The target is a MazG-like domain from an archaeal NTP pyrophosphohydrolase: MDLELKELQSKMKEMYFEKDSQRGIYATFTWLVEEVGELAEALLSNNLDSIQEELADVIAWTVSIANLEGIDIEEALKKKYKL

The starting binder is an antibody Fv: VH: QVQLVQSGAEVKKPGSSVKVSCKASGGTSRKPIIGWVRQAPGQGLEWVGSVIMHRGRANYARKFQGRVTITADKSSNIAYMELTSLRFEDTAVYYCAREIPNPLVSRSGHDPTALEVWGQGTTVTVSS VL: QSALTQPPSASGSPGQSVTISCTGTYNDVERYIYASWYQQHAGKVPKLMIFETSRRPSGVPDRFSGSKSGNTASLTVSGLQAEDEADYYCSSPNVVTQTSVFGGGTKLTVL

The predicted pose of the binder on its target:
Amino acid sequence: MDLELKELQSKMKEMYFEKDSQRGIYATFTWLVEEVGELAEALLSNNLDSIQEELADVIAWTVSIANLEGIDIEEALKKKYKL
Amino acid sequence: QVQLVQSGAEVKKPGSSVKVSCKASGGTSRKPIIGWVRQAPGQGLEWVGSVIMHRGRANYARKFQGRVTITADKSSNIAYMELTSLRFEDTAVYYCAREIPNPLVSRSGHDPTALEVWGQGTTVTVSS
Amino acid sequence: QSALTQPPSASGSPGQSVTISCTGTYNDVERYIYASWYQQHAGKVPKLMIFETSRRPSGVPDRFSGSKSGNTASLTVSGLQAEDEADYYCSSPNVVTQTSVFGGGTKLTVL
């Protein structure tokens, strides 16, 4: 079964929106930046399992930003890249 | 499958320090978080702090900031809690516990969770 | 002084349901409760009964349930049994400070 981008965004909202709202947009972004740092560490150590996990996390934090701002990522991508 | 084994009981004088260890064994979590909770005789549970084992990052309850240091030795999988300037009121059982692995593990340390697996407790008695 | 308020005691007869509340007292910063609940029998280590407001760890009977409404979380024990007599503590994280706090505890007596 393929994971649809709208479904992913809805699922992340269900799991994290309350916590992310309490934390606030800028603190949530700061954690995204921290997660990019963890991805960098995984890449530098060539740890494939860690790279896979950190890539997923970077996407999850990005989706949280979109949810906090009320932005539909799929529609944003379609508009930006004319898909 | 995860076990937490703590160091033995300690008797300390006021003004001294105590360092309690917590060795984790078993389990498969990549980024385990160890919390520390104390319970004075006849009293409730009190959260002291926690540490993310893989990064050594610790967070402390405001009440203990300045007196507590929580550290991690990732290679041996041991967490430590050190409490300084001991007072009679610090007499308690000190527990370590592992936070439940979030099924979304990826955001570990960003969303503090519940304490699933508990150590046996370490009794610290502060007396003259 | 805990930021989470629990009644000091609760009681019920075998077979009945009892609900224990846990209310946050600092609303401007900690507007949300993501409660976990711990059971502690006398002389024993605490045991996690509920996490993330309503989830049960493996091995916890489904007669233990959790919910929340506003700034109040609730633990409901249905089908009360003698073994449920214990102290119950709620706990909730603060995602802004990356810390946690426990409520003062509730002694549950089975009559």
């Amino acid at each position: 079964m393929d994971l649809e981008l709208k479904e992913l965004q809805s699922k992340m909202k269900e799991m994290y929106f309350e916590k992310d709202s309490q934390r606030g947009i800028y603190a949530t972004f700061t954690w995204l930046v921290e997660e990019v740092g963890e991805l960098a560490e995984a890449l530098l150590s060539n740890n494939l399992d860690s790279i896979q996990e950190e890539l997923a996390d970077v996407i999850a934090w990005t989706v949280s930003i979109a949810n906090l701002e009320g932005i539909d990522i799929e529609e944003a991508l379609k508009k930006k890249y004319k898909l | 499958q995860v076990q937490l084994v703590q160091s033995g009981a300690e008797v300390k004088k006021p003004g001294s320090s105590v360092k309690v260890s917590c060795k984790a064994s078993g389990g498969t979590s990549r980024k385990p978080i160890i919390g520390w909770v104390r319970q004075a005789p006849g009293q409730g549970l009190e959260w002291v702090g926690s540490v993310i084992m893989h990064r050594g990052r610790a967070n402390y309850a405001r009440k203990f900031q300045g007196r507590v240091t929580i550290t991690a030795d990732k290679s041996s999988n041991i967490a430590y809690m050190e409490l300084t300037s001991l007072r009679f009121e610090d007499t308690a059982v000190y527990y370590c516990a592992r936070e439940i692995p979030n099924p979304l593990v990826s955001r570990s340390g960003h969303d503090p969770t519940a304490l699933e697996v508990w150590g046996q407790g370490t009794t610290v008695t502060v007396s003259s | 002084q805990s930021a989470l308020t629990q009644p000091p005691s609760a009681s019920g007869s075998p077979g009945q349901s009892v609900t224990i509340s846990c209310t946050g007292t600092y609303n401007d910063v900690e507007r949300y409760i993501y409660a976990s609940w711990y059971q502690q029998h006398a002389g024993k280590v605490p045991k996690l009964m509920i996490f993330e407001t309503s989830r049960r760890p493996s091995g916890v009977p489904d007669r233990f349930s959790g919910s929340k409404s506003g700034n109040t979380a609730s633990l409901t024990v249905s089908g009360l049994q003698a073994e449920d007599e214990a102290d119950y503590y709620c706990s909730s994280p603060n995602v802004v400070t990356q810390t946690s706090v426990f409520g003062g505890g509730t002694k549950l007596t089975v009559l």

The site is largely helical. It offers an acidic stretch from Glu34 to Asp57, the aromatic residues Tyr16, Trp31 and Trp61, and a polar patch from Glu18 to Arg23. Numbering runs sequentially along each chain. Antibody residues are marked heavy or light, and all others belong to the target.

Every structure and outcome here is computed, not measured. Each round is compared with the best design so far, the parent.

## Round 1

We begin with heavy R30K and R107L, and the variant is expected to be a much weaker binder. In the parent, heavy Arg30 in CDR-H1 forms salt bridges with Glu53 and Glu54, while heavy Arg107 in CDR-H3 pairs with Asp20. The variant has no reliable pose, so we cannot tell which change matters.

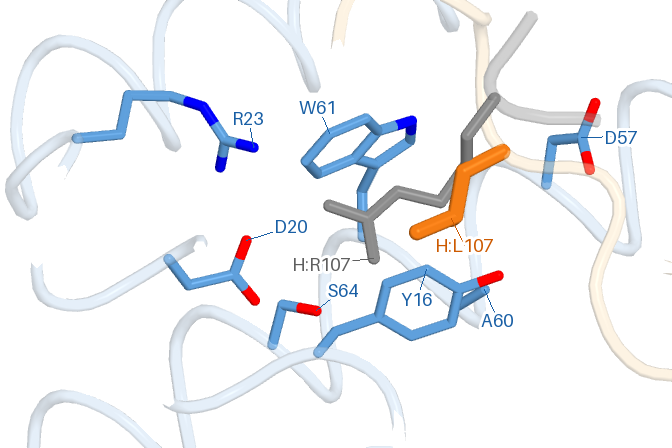
Heavy R107L near Tyr16, Asp20 and Trp61, with the old side chain gray, the new one orange and target residues blue. These views use one predicted model apiece and draw its polar contacts as dashes; a bond that most other predictions lack is treated as absent in the text.

## Round 2

Heavy K31R with light E52R is also expected to bind much more weakly. Heavy Lys31 bridges Glu35, Glu38 and Glu54, and light Glu52 pairs with Lys19. Reversing that light-chain charge could cause repulsion, although no trustworthy pose confirms it.

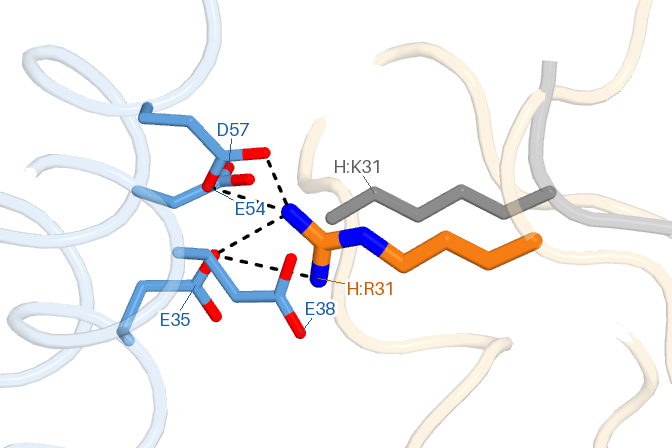
Heavy K31R near Glu35, Glu38 and Glu54.

## Round 3

Combining heavy S106H and light V95N gives a much weaker predicted binder. Heavy Ser106 only grazes Asp57, but light Val95 in CDR-L3 rests against Lys19 and Gln22. Polar asparagine may suit that packing less well, though the new pose is uncertain.

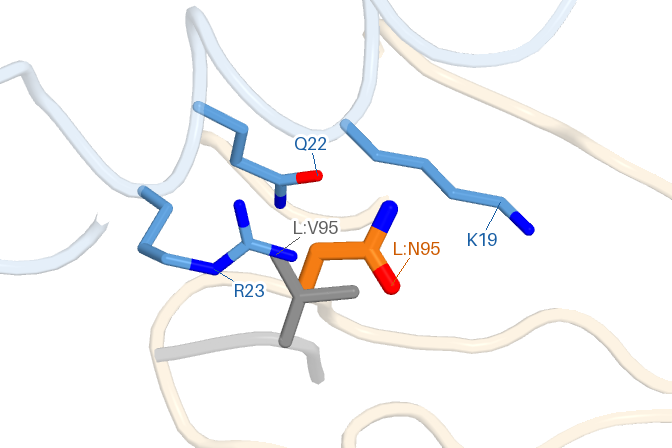
Light V95N beside Lys19, Gln22 and Arg23.

## Round 4

With heavy H54N and light V96Y and Q98Y, we expect a weaker binder. Heavy His54 skims Glu38, light Val96 lies against Gln22, and light Gln98 against Trp31. Two tyrosines might crowd CDR-L3, but there is no dependable pose to inspect.

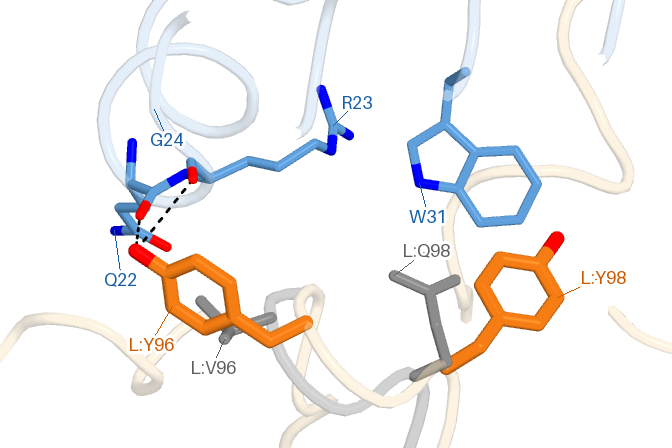
Light V96Y and Q98Y near Gln22 and Trp31.

## Round 5

Heavy R30F plus light Y32G is expected to be a weaker binder. The phenylalanine still touches Glu53 but gives up arginine's salt bridges and its hydrogen bond to Ser50. Glycine removes the CDR-L1 ring that covered Glu18 and Gln22. Either loss could contribute.

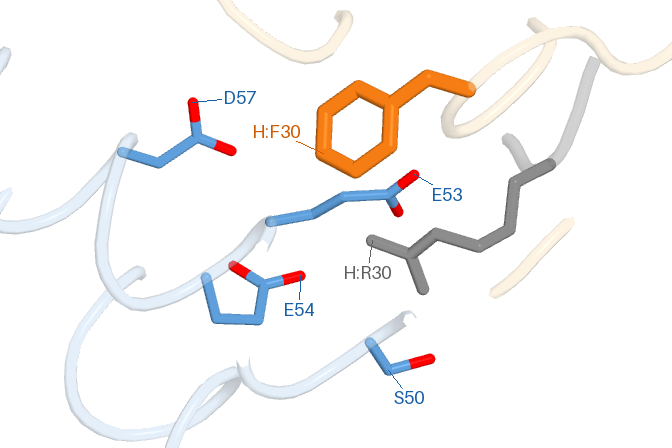
Heavy R30F near Ser50, Glu53 and Glu54.

## Round 6

Next come heavy R55N and G109V, and predicted binding weakens. Heavy Arg55 in CDR-H2 bridges Glu34 and Glu38, which the shorter, neutral asparagine hardly reaches, so nothing seems to replace those bonds. Heavy position 109 makes no lasting contact either way.

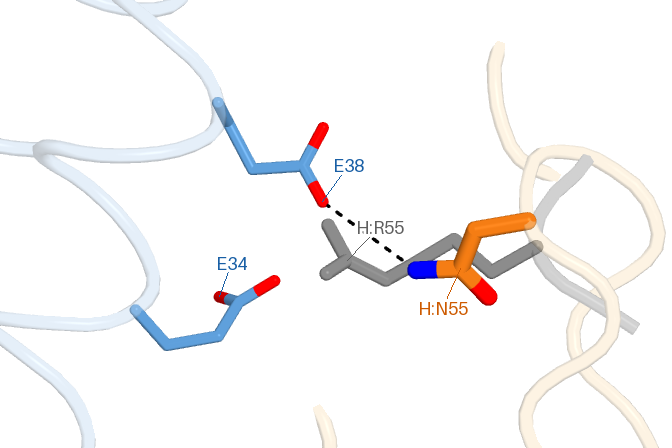
Heavy R55N beside Glu34 and Glu38.

## Round 7

Heavy R107L and H110K together are expected to make a stronger binder, which becomes the parent. Heavy Arg107 bonded to Asp20 and Ser64 but sat near the like-charged Arg23. Leucine gives up those bonds, escapes the repulsion, and nestles against Tyr16, Ala60 and Trp61.

Heavy Lys110 keeps histidine's packing on Trp31 and Trp61 and trades a hydrogen bond to Glu34 for salt bridges with Glu34, Glu35 and Glu38. Lysine plausibly fits because it offers the rings a hydrocarbon stem and the acids a positive tip.

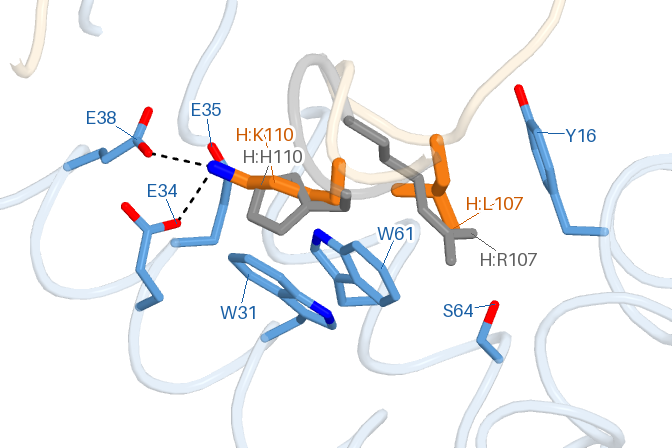
Heavy R107L and H110K among Tyr16, Trp31, Glu34, Glu35, Glu38 and Trp61.

## Round 8

Heavy N102T with L107E yields a weaker expected binder. Heavy position 102 has no stable contact before or after. Glutamate at heavy 107 loses leucine's packing and merely brushes Asp57, suggesting that an acid is poorly suited to this aromatic pocket.

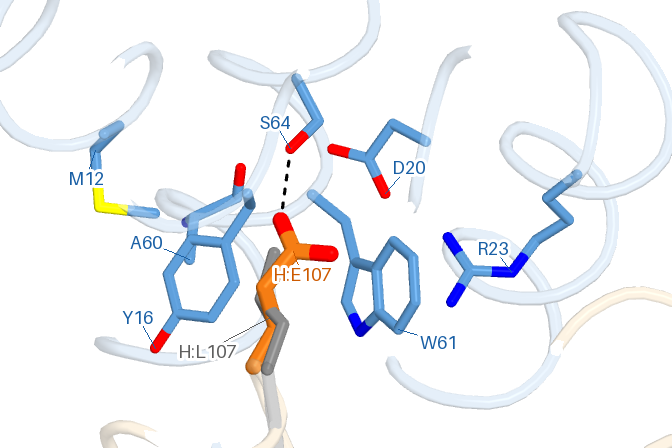
Heavy L107E near Tyr16, Ala60 and Trp61.

## Round 9

For heavy K110H with light V95R, the prediction is a much weaker binder, with no reliable pose. Histidine is mostly neutral and unlikely to keep lysine's salt bridges. Arginine brings positive charge to where light Val95 touches Lys19 and Arg23.

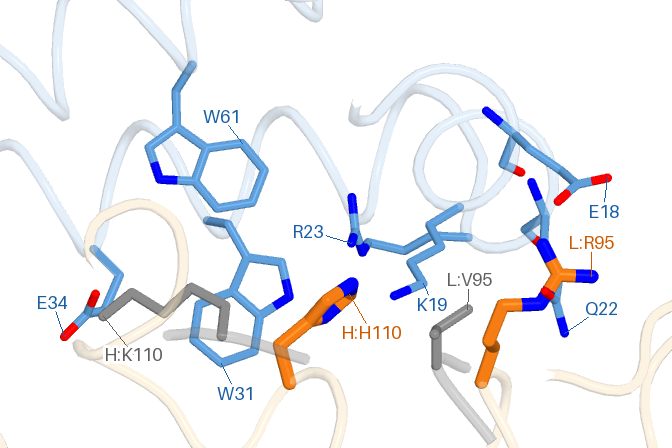
Heavy K110H and light V95R, laid onto the parent's pose, near Lys19, Arg23, Trp31 and Glu34.

## Round 10

Heavy R30T and S106Y, joined by light V96T, are expected to weaken binding greatly. Heavy Arg30 bonds to Ser50 and Glu53, heavy Ser106 grazes Tyr16, and light Val96 meets Gln22. Lost charge or added bulk could be responsible, but the pose is unresolved.

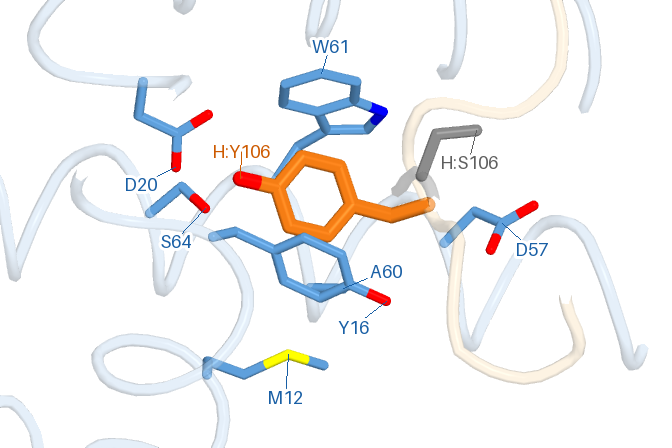
Heavy S106Y, laid onto the parent's pose, near Tyr16, Asp57 and Trp61.

## Round 11

Heavy L104S and S108A give a stronger expected binder, and both carry forward. Heavy Leu104 has no persistent contact in this parent, and serine just brushes Met15 and Tyr16. Heavy Ala108 drops serine's hydrogen bonds to Glu35 and Trp61, keeps its packing on Asp57 and adds packing on Trp61.

Elsewhere, heavy His54 gains a hydrogen bond to Glu38, while heavy Lys110 loses its bridge to Glu35. These mixed changes do not clearly explain the gain.

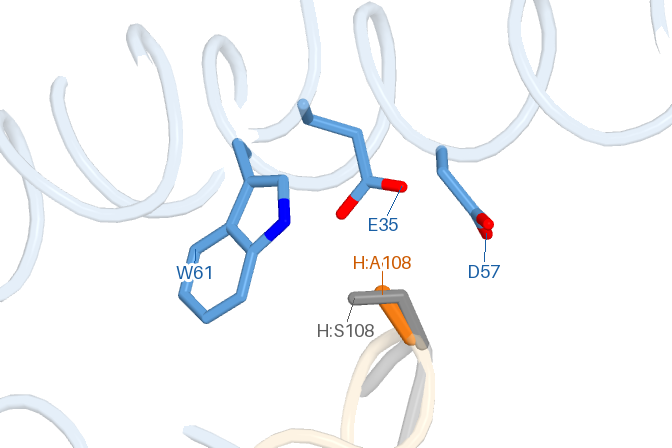
Heavy S108A beside Glu35, Asp57 and Trp61.

## Round 12

With heavy R55L, R57K and S106Q, we expect a stronger binder, and it becomes the parent. Heavy Leu55 exchanges salt bridges to Glu34 and Glu38 for packing on Trp31 and Glu34. Heavy Lys57 also reaches Trp31, where the parent's arginine had no steady contact. Heavy position 106 still only skims Tyr16.

Heavy Lys110 also regains Glu35. Covering Trp31 may repay the lost bridges, something asparagine did not offer in round 6, but the three substitutions share the credit.

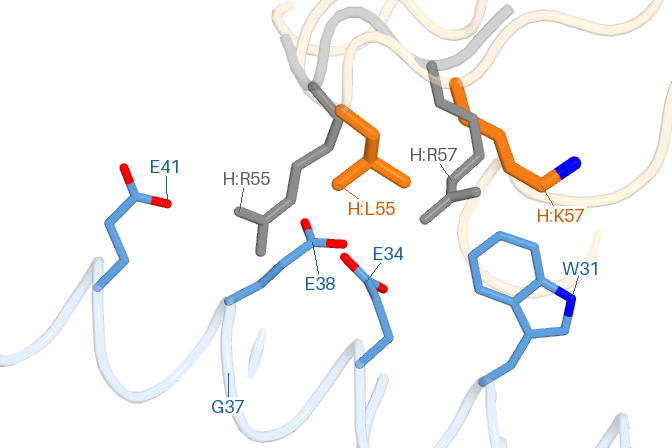
Heavy R55L and R57K near Trp31, Glu34 and Glu38.

## Round 13

Heavy L107R with light Y34G is expected to be a much weaker binder. Arginine recovers Asp20 and Ser64 but leaves Ala60 and again sits near Arg23. Glycine erases light Tyr34's hydrogen bonds to Glu18 and Gln22 and its packing on Glu18 and Lys19. Light Tyr32 loses its packing too, so both chains may suffer.

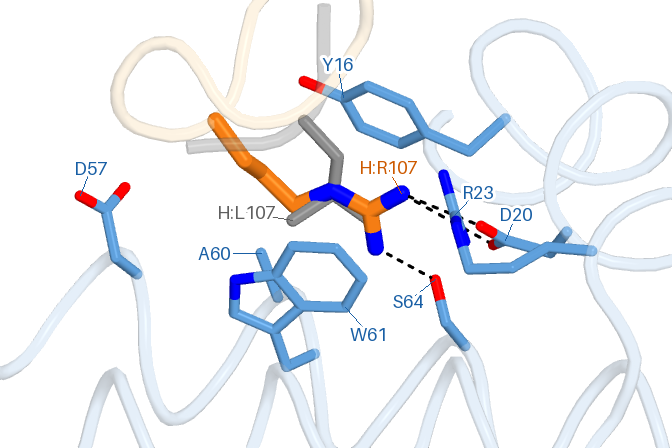
Heavy L107R near Tyr16, Asp20, Arg23 and Trp61.

## Round 14

Predicted binding falls sharply with heavy H54K and D111W. Heavy His54 hydrogen-bonds to Glu38, and heavy Asp111 pairs with Arg23. Tryptophan cannot make that salt bridge, but without a credible pose the cause stays open.

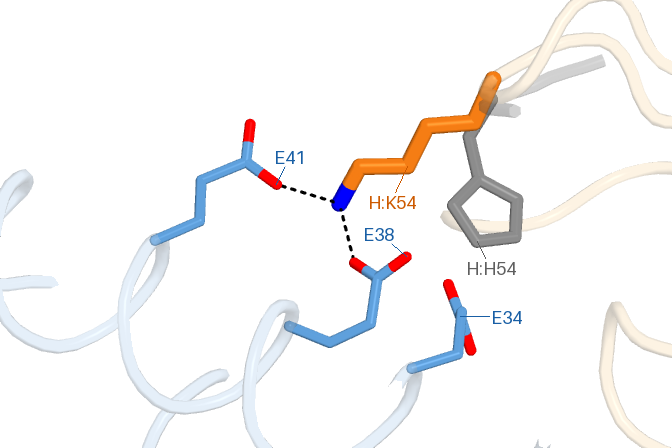
Heavy H54K near Glu34, Glu38 and Glu41.

## Round 15

Heavy V105L, L107R and K110H produce a much weaker expected binder. Heavy position 105 loses its backbone hydrogen bond to Lys19. Heavy Arg107 keeps the pocket packing and bonds to Asp20 and Ser64, yet again approaches Arg23. Heavy His110 retains the tryptophans but replaces the salt bridges with a hydrogen bond to Glu34. This fits the charge argument of round 7 without isolating it.

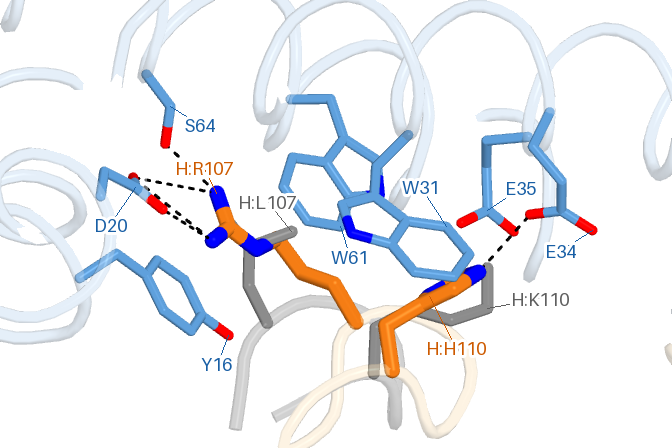
Heavy L107R and K110H near Tyr16, Asp20, Trp31, Glu34 and Trp61.

## Round 16

Heavy R30K, L55W and Q106E are expected to make a much weaker binder. In the parent, heavy Arg30 bonds to Ser50, heavy Leu55 fits against Trp31 and Glu34, and heavy Gln106 grazes Tyr16. Tryptophan may be too large, or another acid unwelcome, but no firm pose emerges.

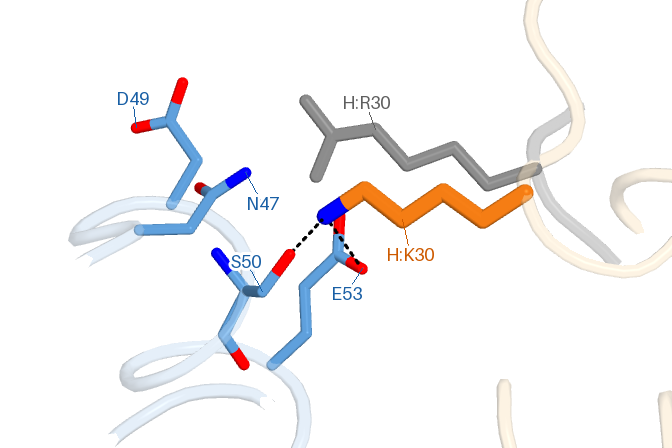
Heavy R30K near Asp49, Ser50 and Glu53.

## What the target wants

The best design is the one from round 12: VH: QVQLVQSGAEVKKPGSSVKVSCKASGGTSRKPIIGWVRQAPGQGLEWVGSVIMHLGKANYARKFQGRVTITADKSSNIAYMELTSLRFEDTAVYYCAREIPNPSVQLAGKDPTALEVWGQGTTVTVSS VL: QSALTQPPSASGSPGQSVTISCTGTYNDVERYIYASWYQQHAGKVPKLMIFETSRRPSGVPDRFSGSKSGNTASLTVSGLQAEDEADYYCSSPNVVTQTSVFGGGTKLTVL

It carries heavy R55L, R57K, L104S, S106Q, R107L, S108A and H110K, with the light chain unchanged. Its interface is confidently modelled, and it is expected to be a much stronger binder than the start.

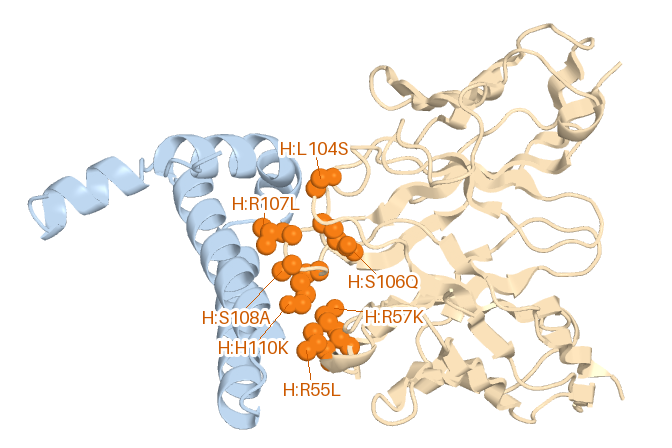
The final complex, with the target pale blue, the binder pale orange and the changed side chains as orange spheres.

The predictions favor nonpolar contact with the target's aromatic residues: leucine at heavy 107 against Tyr16 and Trp61, alanine at heavy 108 against Trp61, and heavy Leu55 and Lys57 against Trp31. They favor lysines at heavy 31 and 110 facing the glutamates, with heavy Arg30 and His54 supplying hydrogen bonds.

Around Glu18 to Arg23, they favor keeping heavy Asp111 and light Glu52 opposite the positive residues, along with light Tyr32, Tyr34, Val95 and Val96 for packing.

They argue against a charged residue at heavy 107, new positive charge near Lys19 or Arg23, and stripping away the light-chain tyrosines. Because every round combines substitutions, these preferences for individual positions remain inferences.